The binder, a 66-residue minibinder with two helices, covered a largely helical surface of a VanZ-like domain-containing protein from Ornithinimicrobium sp. CNJ-824. That surface was mostly nonpolar, with polar and charged residues along its margins. All structures and binding outcomes here came from computational prediction, not from measurement.

Target sequence: MVPVGTGTLYQWWLVQDVVRYDNLQHAVGFGVVGRATWEALGRRLAPPPGARAAVAWWVVVLGAGAFGALNEVVEWVLTLTLETTRVGGYDNTARDLLANLVGGVLVGGASAWEVRRGERVAGRPPGAAG

Starting binder sequence: DEEERRRRRRRRRRRLFLGAVRAINSPDLEDARRAGDATPEQARRALRIIDPVFEPAADILDAIDA

Predicted starting complex, target first:
């Protein structure tokens, strides 16, 4: 059996709403965190126009990954101090880290897209449409 | 006017940042409460670990963007 994300269709189906909600929560949450990182750093980093979209993507992805990893360490500390269950162990942590990075990749893509769209608008001469 | 928009953006970003990490960690607290062991004190202790890690991160992001 492949127990990670264990491979059985039956198990996936029976817990789908719970598992999918938890993965979605991680993806959305750390996508937001990654975007916050880009918003805070983007003005100071000031990448050249040709590189701005790629930098936006990487900053969102790296921000989501770094804060996601920090969060998993915090969760581990919580399990050591609060008698909370350590359900999932390494498998749960790996799925959470994957969900965090997926969220970062998706939100990073949206952020890069926004940058490229803004550059197309800004590159248009003011009188060209008129 | 533009300064006011920047302040709103920073406040919104801070709320979303801290809200996301607090929400992600809430299921552990809810599971403990359902098991009958949970107390409001356990929830407060969890926040005492979460907030000191992520509030400084939010402060740093705000300072960089200032």
């Amino acid at each position: 059996m492949v127990p990670v994300g264990t491979g059985t269709l039956y198990q996936w189906w029976l817990v789908q709403d719970v598992v999918r909600y938890d993965n979605l929560q991680h993806a959305v949450g750390f996508g937001v965190v990654g975007r916050a990182t880009w918003e805070a750093l983007g003005r100071r980093l000031a990448p050249p126009p040709g590189a701005r979209a790629a930098v936006a993507w990487w900053v969102v992805v790296l921000g989501a990954g770094a804060f996601g990893a920090l969060n998993e360490v915090v969760e581990w500390v919580l399990t050591l101090t609060l008698e909370t269950t350590r359900v999932g162990g390494y498998d749960n942590t790996a799925r959470d880290l994957l969900a965090n990075l997926v969220g970062g990749v998706l939100v990073g893509g949206a952020s890069a897209w926004e940058v490229r769209r803004g550059e197309r608008v800004a590159g248009r001469p003011p009188g060209a449409a008129g | 006017d533009e300064e006011e928009r920047r302040r709103r953006r920073r406040r919104r970003r801070r709320r979303l940042f801290l809200g996301a990490v607090r929400a992600i960690n809430s299921p552990d607290l809810e599971d403990a409460r359902r098991a009958g062991d949970a107390t409001p004190e356990q929830a407060r202790r969890a926040l005492r670990i979460i907030d000191p890690v992520f509030e400084p991160a939010a402060d740093i992001l705000d300072a960089i963007d200032a």

## Trial 1: Asp37→Leu

Variant Asp37→Leu was annotated as roughly preserving predicted affinity relative to the starting design. In the binder's loop, Asp37 had no stable contact with the target, and leucine only grazed target Leu82 and Thr84, probably burying too little surface to matter. The starting design was retained.

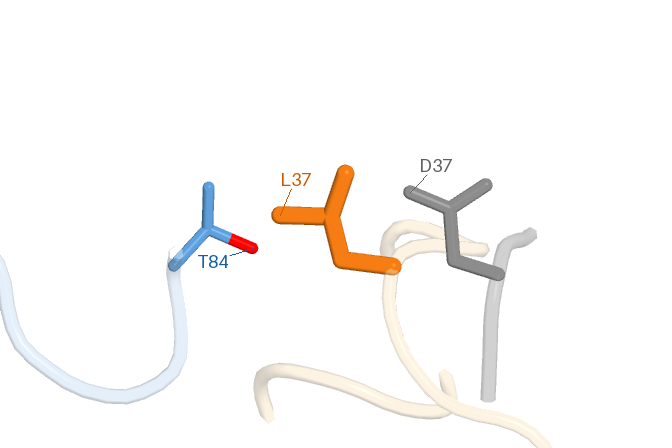
Asp37→Leu near target Thr84, with the old side chain gray, the new one orange and target residues blue, as in all close-ups. The close-ups each come from a single predicted structure, whose polar contacts are dashed; the description keeps to bonds found in a majority of the models.

## Trial 2: Ala46→Ser and Leu61→Phe

The Ala46→Ser, Leu61→Phe variant showed improved predicted binding and became the best design so far. Both positions lay in the binder's second helix. Phe61 kept leucine's contacts with target Thr37 and Ala40 and also reached Phe67. Ser46 settled against target Leu78, which alanine had only brushed, while binder Arg45 lost its packing with target Leu82. The added aromatic contact was a plausible source of the gain, though neither mutation was tested alone.

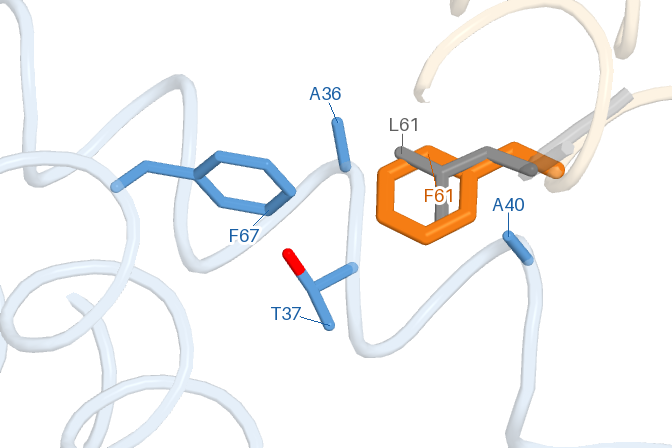
Leu61→Phe with target Ala36, Thr37, Ala40 and Phe67.

## Trial 3: Ile50→Leu and Asp65→Glu

Ile50→Leu with Asp65→Glu was flagged for a predicted affinity loss and was dropped. In the second helix, Ile50 had rested on target Leu78, whereas leucine only skimmed Asn71 and Val74. Binder Asp65 had touched target Ala40 and held Arg43 through a salt bridge and a backbone hydrogen bond; the longer glutamate merely brushed target Arg44. Both mutations conserved chemistry, which suggested that shape or reach mattered at one or both sites.

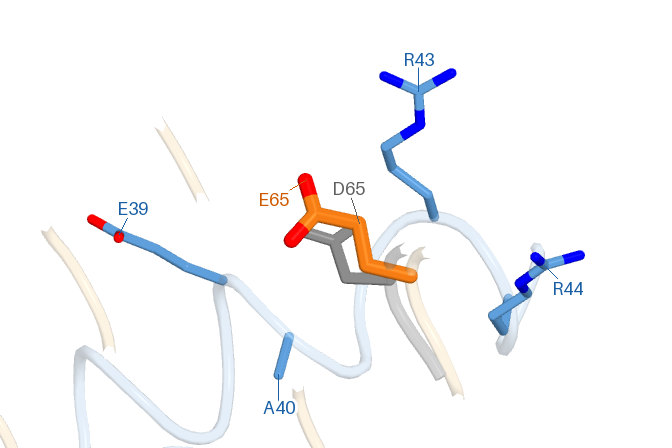
Asp65→Glu with target Glu39, Ala40, Arg43 and Arg44.

## Trial 4: Arg9→Tyr and Arg13→Phe

The mutations were Arg9→Tyr and Arg13→Phe, and the binder's predicted hold became far looser. In the first helix, Arg9 had no steady partner, but Arg13 had lain across target Ala36, Glu39 and Ala40. The variant could not be placed reliably on the target and was discarded. A rigid ring may have been a poor substitute for a flexible, positive chain beside Glu39.

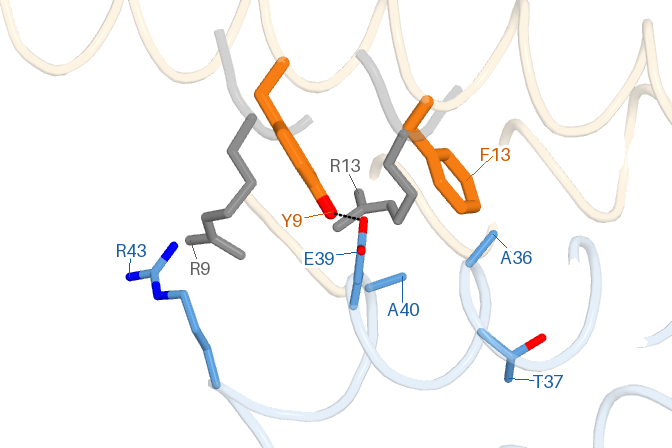
Arg13→Phe and Arg9→Tyr with target Ala36, Thr37, Glu39, Ala40 and Arg43.

## Trial 5: Ala38→Ile

With Ala38→Ile introduced, the predicted verdict for binding was improvement, and the mutation was kept. The local contacts did not explain this: alanine in the binder's loop had sat against target Leu82, which isoleucine only grazed. Elsewhere, binder Pro27 gained contact with target Gln25, so the benefit may have come through a small shift in the binder's seating.

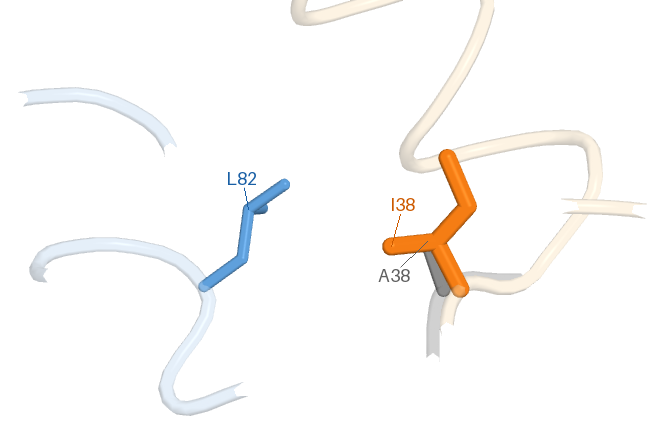
Ala38→Ile beside target Leu82.

## Trial 6: Val53→Phe and Phe54→Ile

The annotation for Val53→Phe with Phe54→Ile was strongly affinity-reducing in the prediction. In the second helix, Val53 had fitted against target Leu70 and Val74, and Phe54 against Phe67, Leu70 and Asn71. No dependable binding arrangement emerged, and the pair was dropped. Both positions remained nonpolar, so moving the bulk from one to the other probably spoiled the fit.

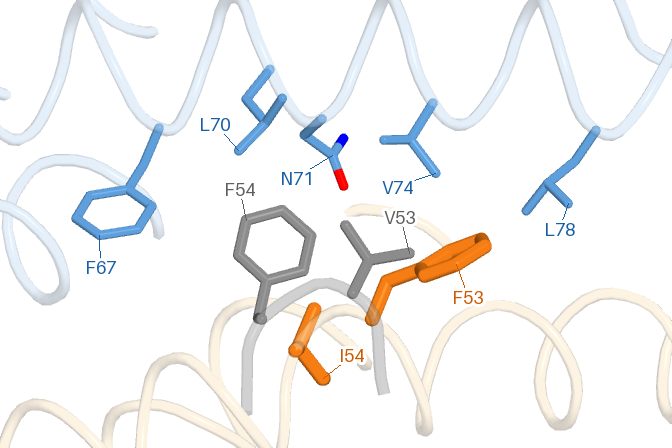
Val53→Phe and Phe54→Ile with target Phe67, Leu70, Asn71, Val74 and Leu78.

## Trial 7: Pro27→His and Arg44→Glu

Variant Pro27→His, Arg44→Glu was annotated as enhancing predicted affinity, and both mutations were carried forward. His27, in the first helix, lay against target Gln25 as proline had. Binder position 44, in the second helix, had no lasting target contact with either side chain. Binder Asp28 and Asp31 now sat near target Asp96 and Asp22, respectively, pairings that would normally repel. The contacts left the gain unexplained.

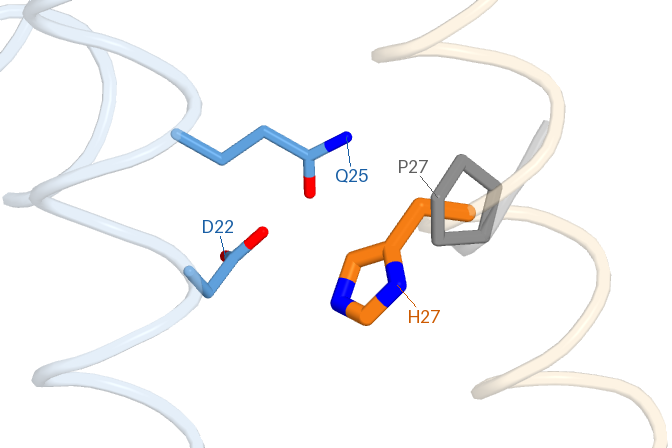
Pro27→His with target Asp22 and Gln25.

## Trial 8: His27→Asp and Ala57→Glu

The His27→Asp, Ala57→Glu variant showed greatly reduced predicted binding and was set aside. Binder His27 had touched target Gln25, and Ala57, in the second helix, had touched target Phe67. The variant's position on the target was unresolved. Either carboxylate could have been responsible: one would have approached the acidic target Asp22, and the other would have faced a nonpolar ring with little to compensate for shedding water.

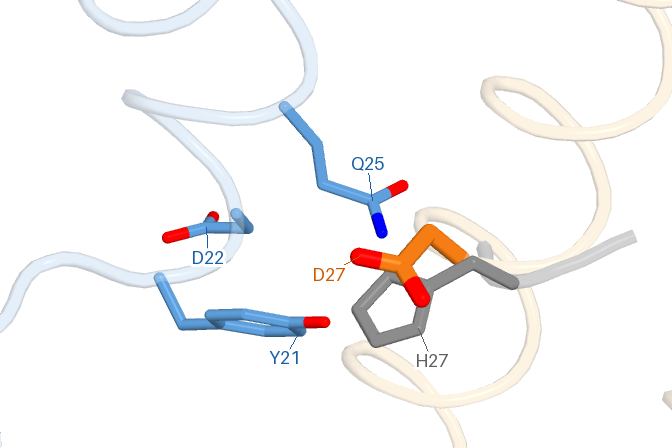
His27→Asp with target Tyr21, Asp22 and Gln25.

## Trial 9: Ala57→Phe

Ala57→Phe was flagged for a predicted affinity gain and joined the best design so far. Alanine had reached only target Phe67; phenylalanine kept that contact and extended to Leu70. As a lone mutation, it earned the credit, probably by covering nonpolar surface that a methyl group had left open. That reading also fitted the poor showing of the variant with glutamate here.

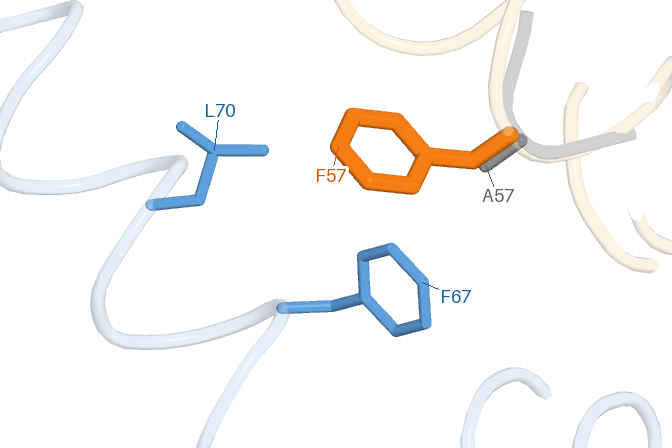
Ala57→Phe with target Phe67 and Leu70.

## Trial 10: Phe17→Val and Ala23→Asn

Phe17→Val and Ala23→Asn together loosened the binder's predicted hold and were not kept. In the first helix, Phe17 had spanned target Val33, Ala36 and Phe67, but valine only skimmed Val33 and Ala36. Asn23 lost the backbone hydrogen bond that alanine had made with target Gln25. Binder Ala20 also left target Val32, while binder Phe61 gained target Ala36. The smaller side chain at 17 may have left a gap, though the lost bond could also have contributed.

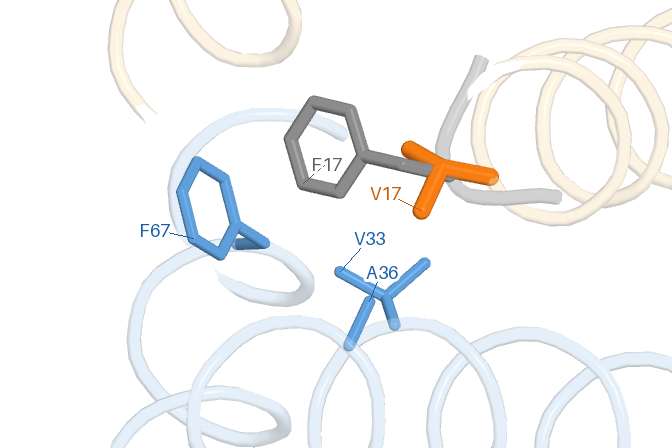
Phe17→Val with target Val33, Ala36 and Phe67.

## Trial 11: Ile24→Glu and Phe54→Leu

With Ile24→Glu and Phe54→Leu introduced, the predicted verdict was severe impairment. Ile24, in the first helix, had nestled against target His26, Gly29 and Phe30, and binder Phe54 against target Phe67, Leu70 and Asn71. The variant had no credible placement and was dropped. A charge at a nonpolar contact was one likely cost. Losing the ring at 54, as in trial 6, was another.

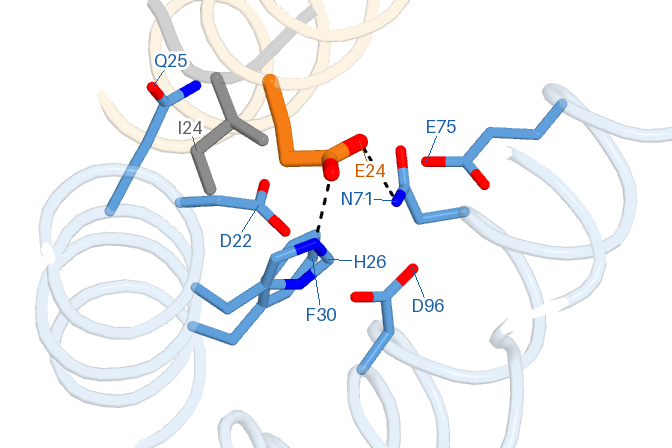
Ile24→Glu with target Asp22, Gln25, His26, Phe30, Asn71, Glu75 and Asp96.

## Trial 12: Phe17→Leu and Val53→Ile

The annotation for Phe17→Leu with Val53→Ile was a large reduction in predicted affinity, and neither was retained. Binder Leu17 held target Val33 but lost Ala36 and Phe67; binder Ile53 held target Val74 but lost Leu70. The binder's Asp65 and Ala66 lost backbone hydrogen bonds to target Arg43, which now lay near binder Arg9 and Arg13. Binder Leu16 replaced Ala20 against target Val32. These scattered changes suggested that altered side-chain shapes had shifted the whole binder.

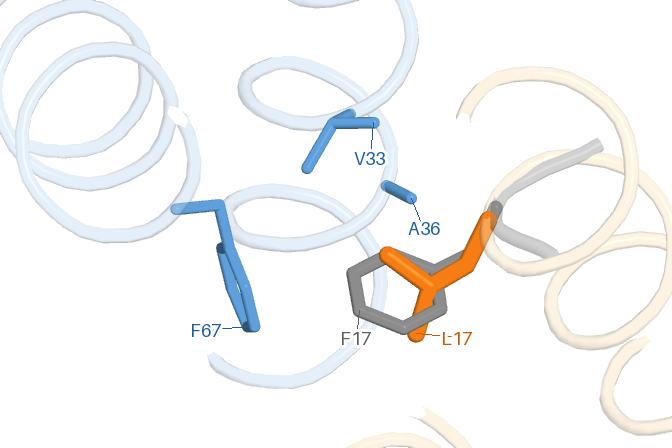
Phe17→Leu with target Val33, Ala36 and Phe67.

## Trial 13: Phe57→Tyr and Ile64→Pro

Variant Phe57→Tyr, Ile64→Pro was annotated as sharply lowering predicted affinity and was discarded. Binder Phe57 had covered target Phe67 and Leu70. Ile64, near the end of the second helix, had leaned on target Leu41 and Arg44, with a backbone hydrogen bond to the latter. No trustworthy complex emerged. Proline lacks an amide hydrogen and may have distorted the helix end, although tyrosine's hydroxyl could not be excluded by this trial.

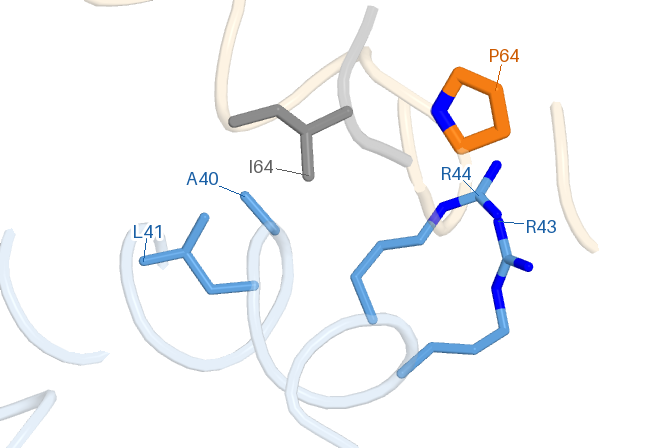
Ile64→Pro, overlaid on the earlier design's pose, with target Ala40, Leu41, Arg43 and Arg44.

## Trial 14: Asp31→Gln and Phe61→Asn

The Asp31→Gln, Phe61→Asn variant showed much weaker predicted binding and was dropped. Gln31, in the first helix, removed a like-charge pairing with target Asp22 and lightly touched it and Val18. Binder Asn61 stayed against target Ala40 and hydrogen-bonded to its backbone and to target Arg44, but gave up Thr37 and Phe67. Binder His27 and Ala66 lost hydrogen bonds to target Gln25 and Arg43, respectively. The new polar bonds apparently could not make up for these losses.

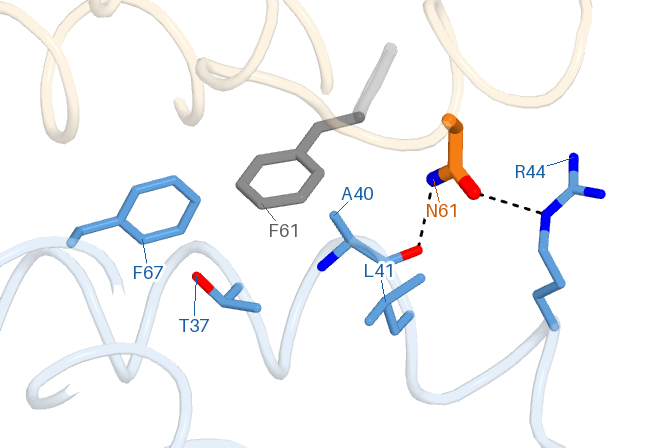
Phe61→Asn with target Thr37, Ala40, Leu41, Arg44 and Phe67.

## Trial 15: Asp37→His and Phe57→Tyr

Asp37→His with Phe57→Tyr was flagged as making little difference to predicted affinity, so the best design so far stood. Binder Asp37 had by now formed a backbone hydrogen bond with target Thr85, while histidine only brushed Thr84 and Thr85. Binder Tyr57 covered target Phe67 and Leu70 just as phenylalanine had. This apparent tolerance made proline the likelier cause of the loss in trial 13.

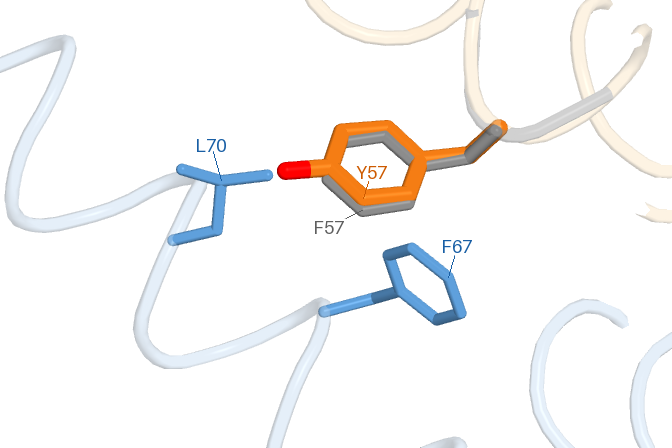
Phe57→Tyr with target Phe67 and Leu70.

## Trial 16: Ala23→Ser and Ile24→Val

The mutations were Ala23→Ser and Ile24→Val; the predicted hold tightened, and both were kept. In the first helix, Ser23 preserved the backbone hydrogen bond to target Gln25 and added a side-chain bond to it. Binder Val24 retained target His26 and Phe30, exchanging Gly29 for Gln25. A small hydroxyl may have suited Gln25 better than the bulkier asparagine of trial 10, but the contributions of serine and valine were not separated.

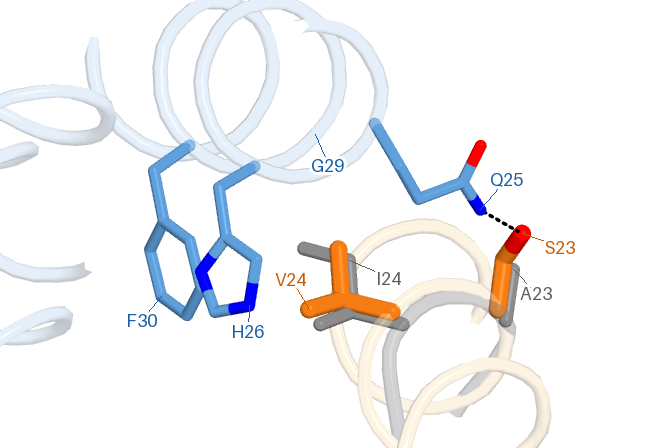
Ile24→Val and Ala23→Ser with target Gln25, His26, Gly29 and Phe30.

## Trial 17: Ala20→Val and Asp31→Tyr

With Ala20→Val and Asp31→Tyr introduced, the predicted verdict was impairment, and the pair was dropped. Val20, in the first helix, met the same target residues as alanine, Gly29 and Val32. Binder Tyr31 removed the like charge near target Asp22 but found no stable partner. The contacts gave no clear cause, though a branched side chain may have crowded the close approach to Gly29.

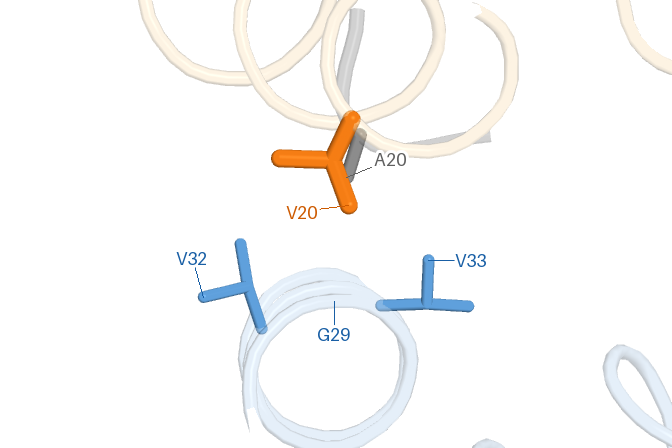
Ala20→Val with target Gly29, Val32 and Val33.

## What the target wanted

The best design overall came from trial 16. It carried Ala23→Ser, Ile24→Val, Pro27→His, Ala38→Ile, Arg44→Glu, Ala46→Ser, Ala57→Phe and Leu61→Phe, and was predicted to bind far better than the start, with a confidently modelled interface.

Final binder sequence: DEEERRRRRRRRRRRLFLGAVRSVNSHDLEDARRAGDITPEQAERSLRIIDPVFEPFADIFDAIDA

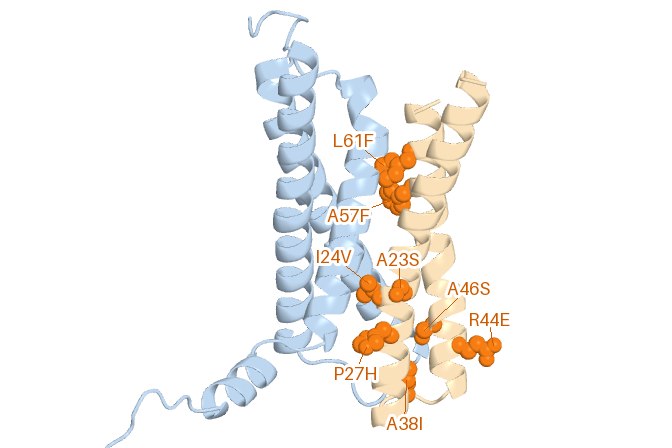
The final complex, with the target pale blue, the binder pale orange and side chains that differ from the start as orange spheres.

The predictions favored aromatic side chains at binder positions 17, 54, 57 and 61, gathered around target Phe67. The evidence was cleanest at 57, where phenylalanine helped on its own and tyrosine appeared acceptable; the others rested on paired mutations. Around these rings, they favored compact nonpolar binder residues: Ala20 over target Gly29, Val24 against Phe30, Ile50 against Leu78 and Val53 against Leu70 and Val74.

At the margins, the favored design placed binder Ser23 and His27 at target Gln25, Arg13 beside target Glu39, and Ile64 and Asp65 at target Arg44 and Arg43, respectively. In the binder's loop, isoleucine was preferred to alanine at 38, while 37 tolerated substitution.

The predictions disfavored variants that shrank the aromatic residues, enlarged positions 20 or 53, put carboxylates at 24, 27 or 57, lengthened Asp65 or placed proline at 64. Neither variant that removed the like charge at binder Asp31 came out ahead, though each carried another mutation.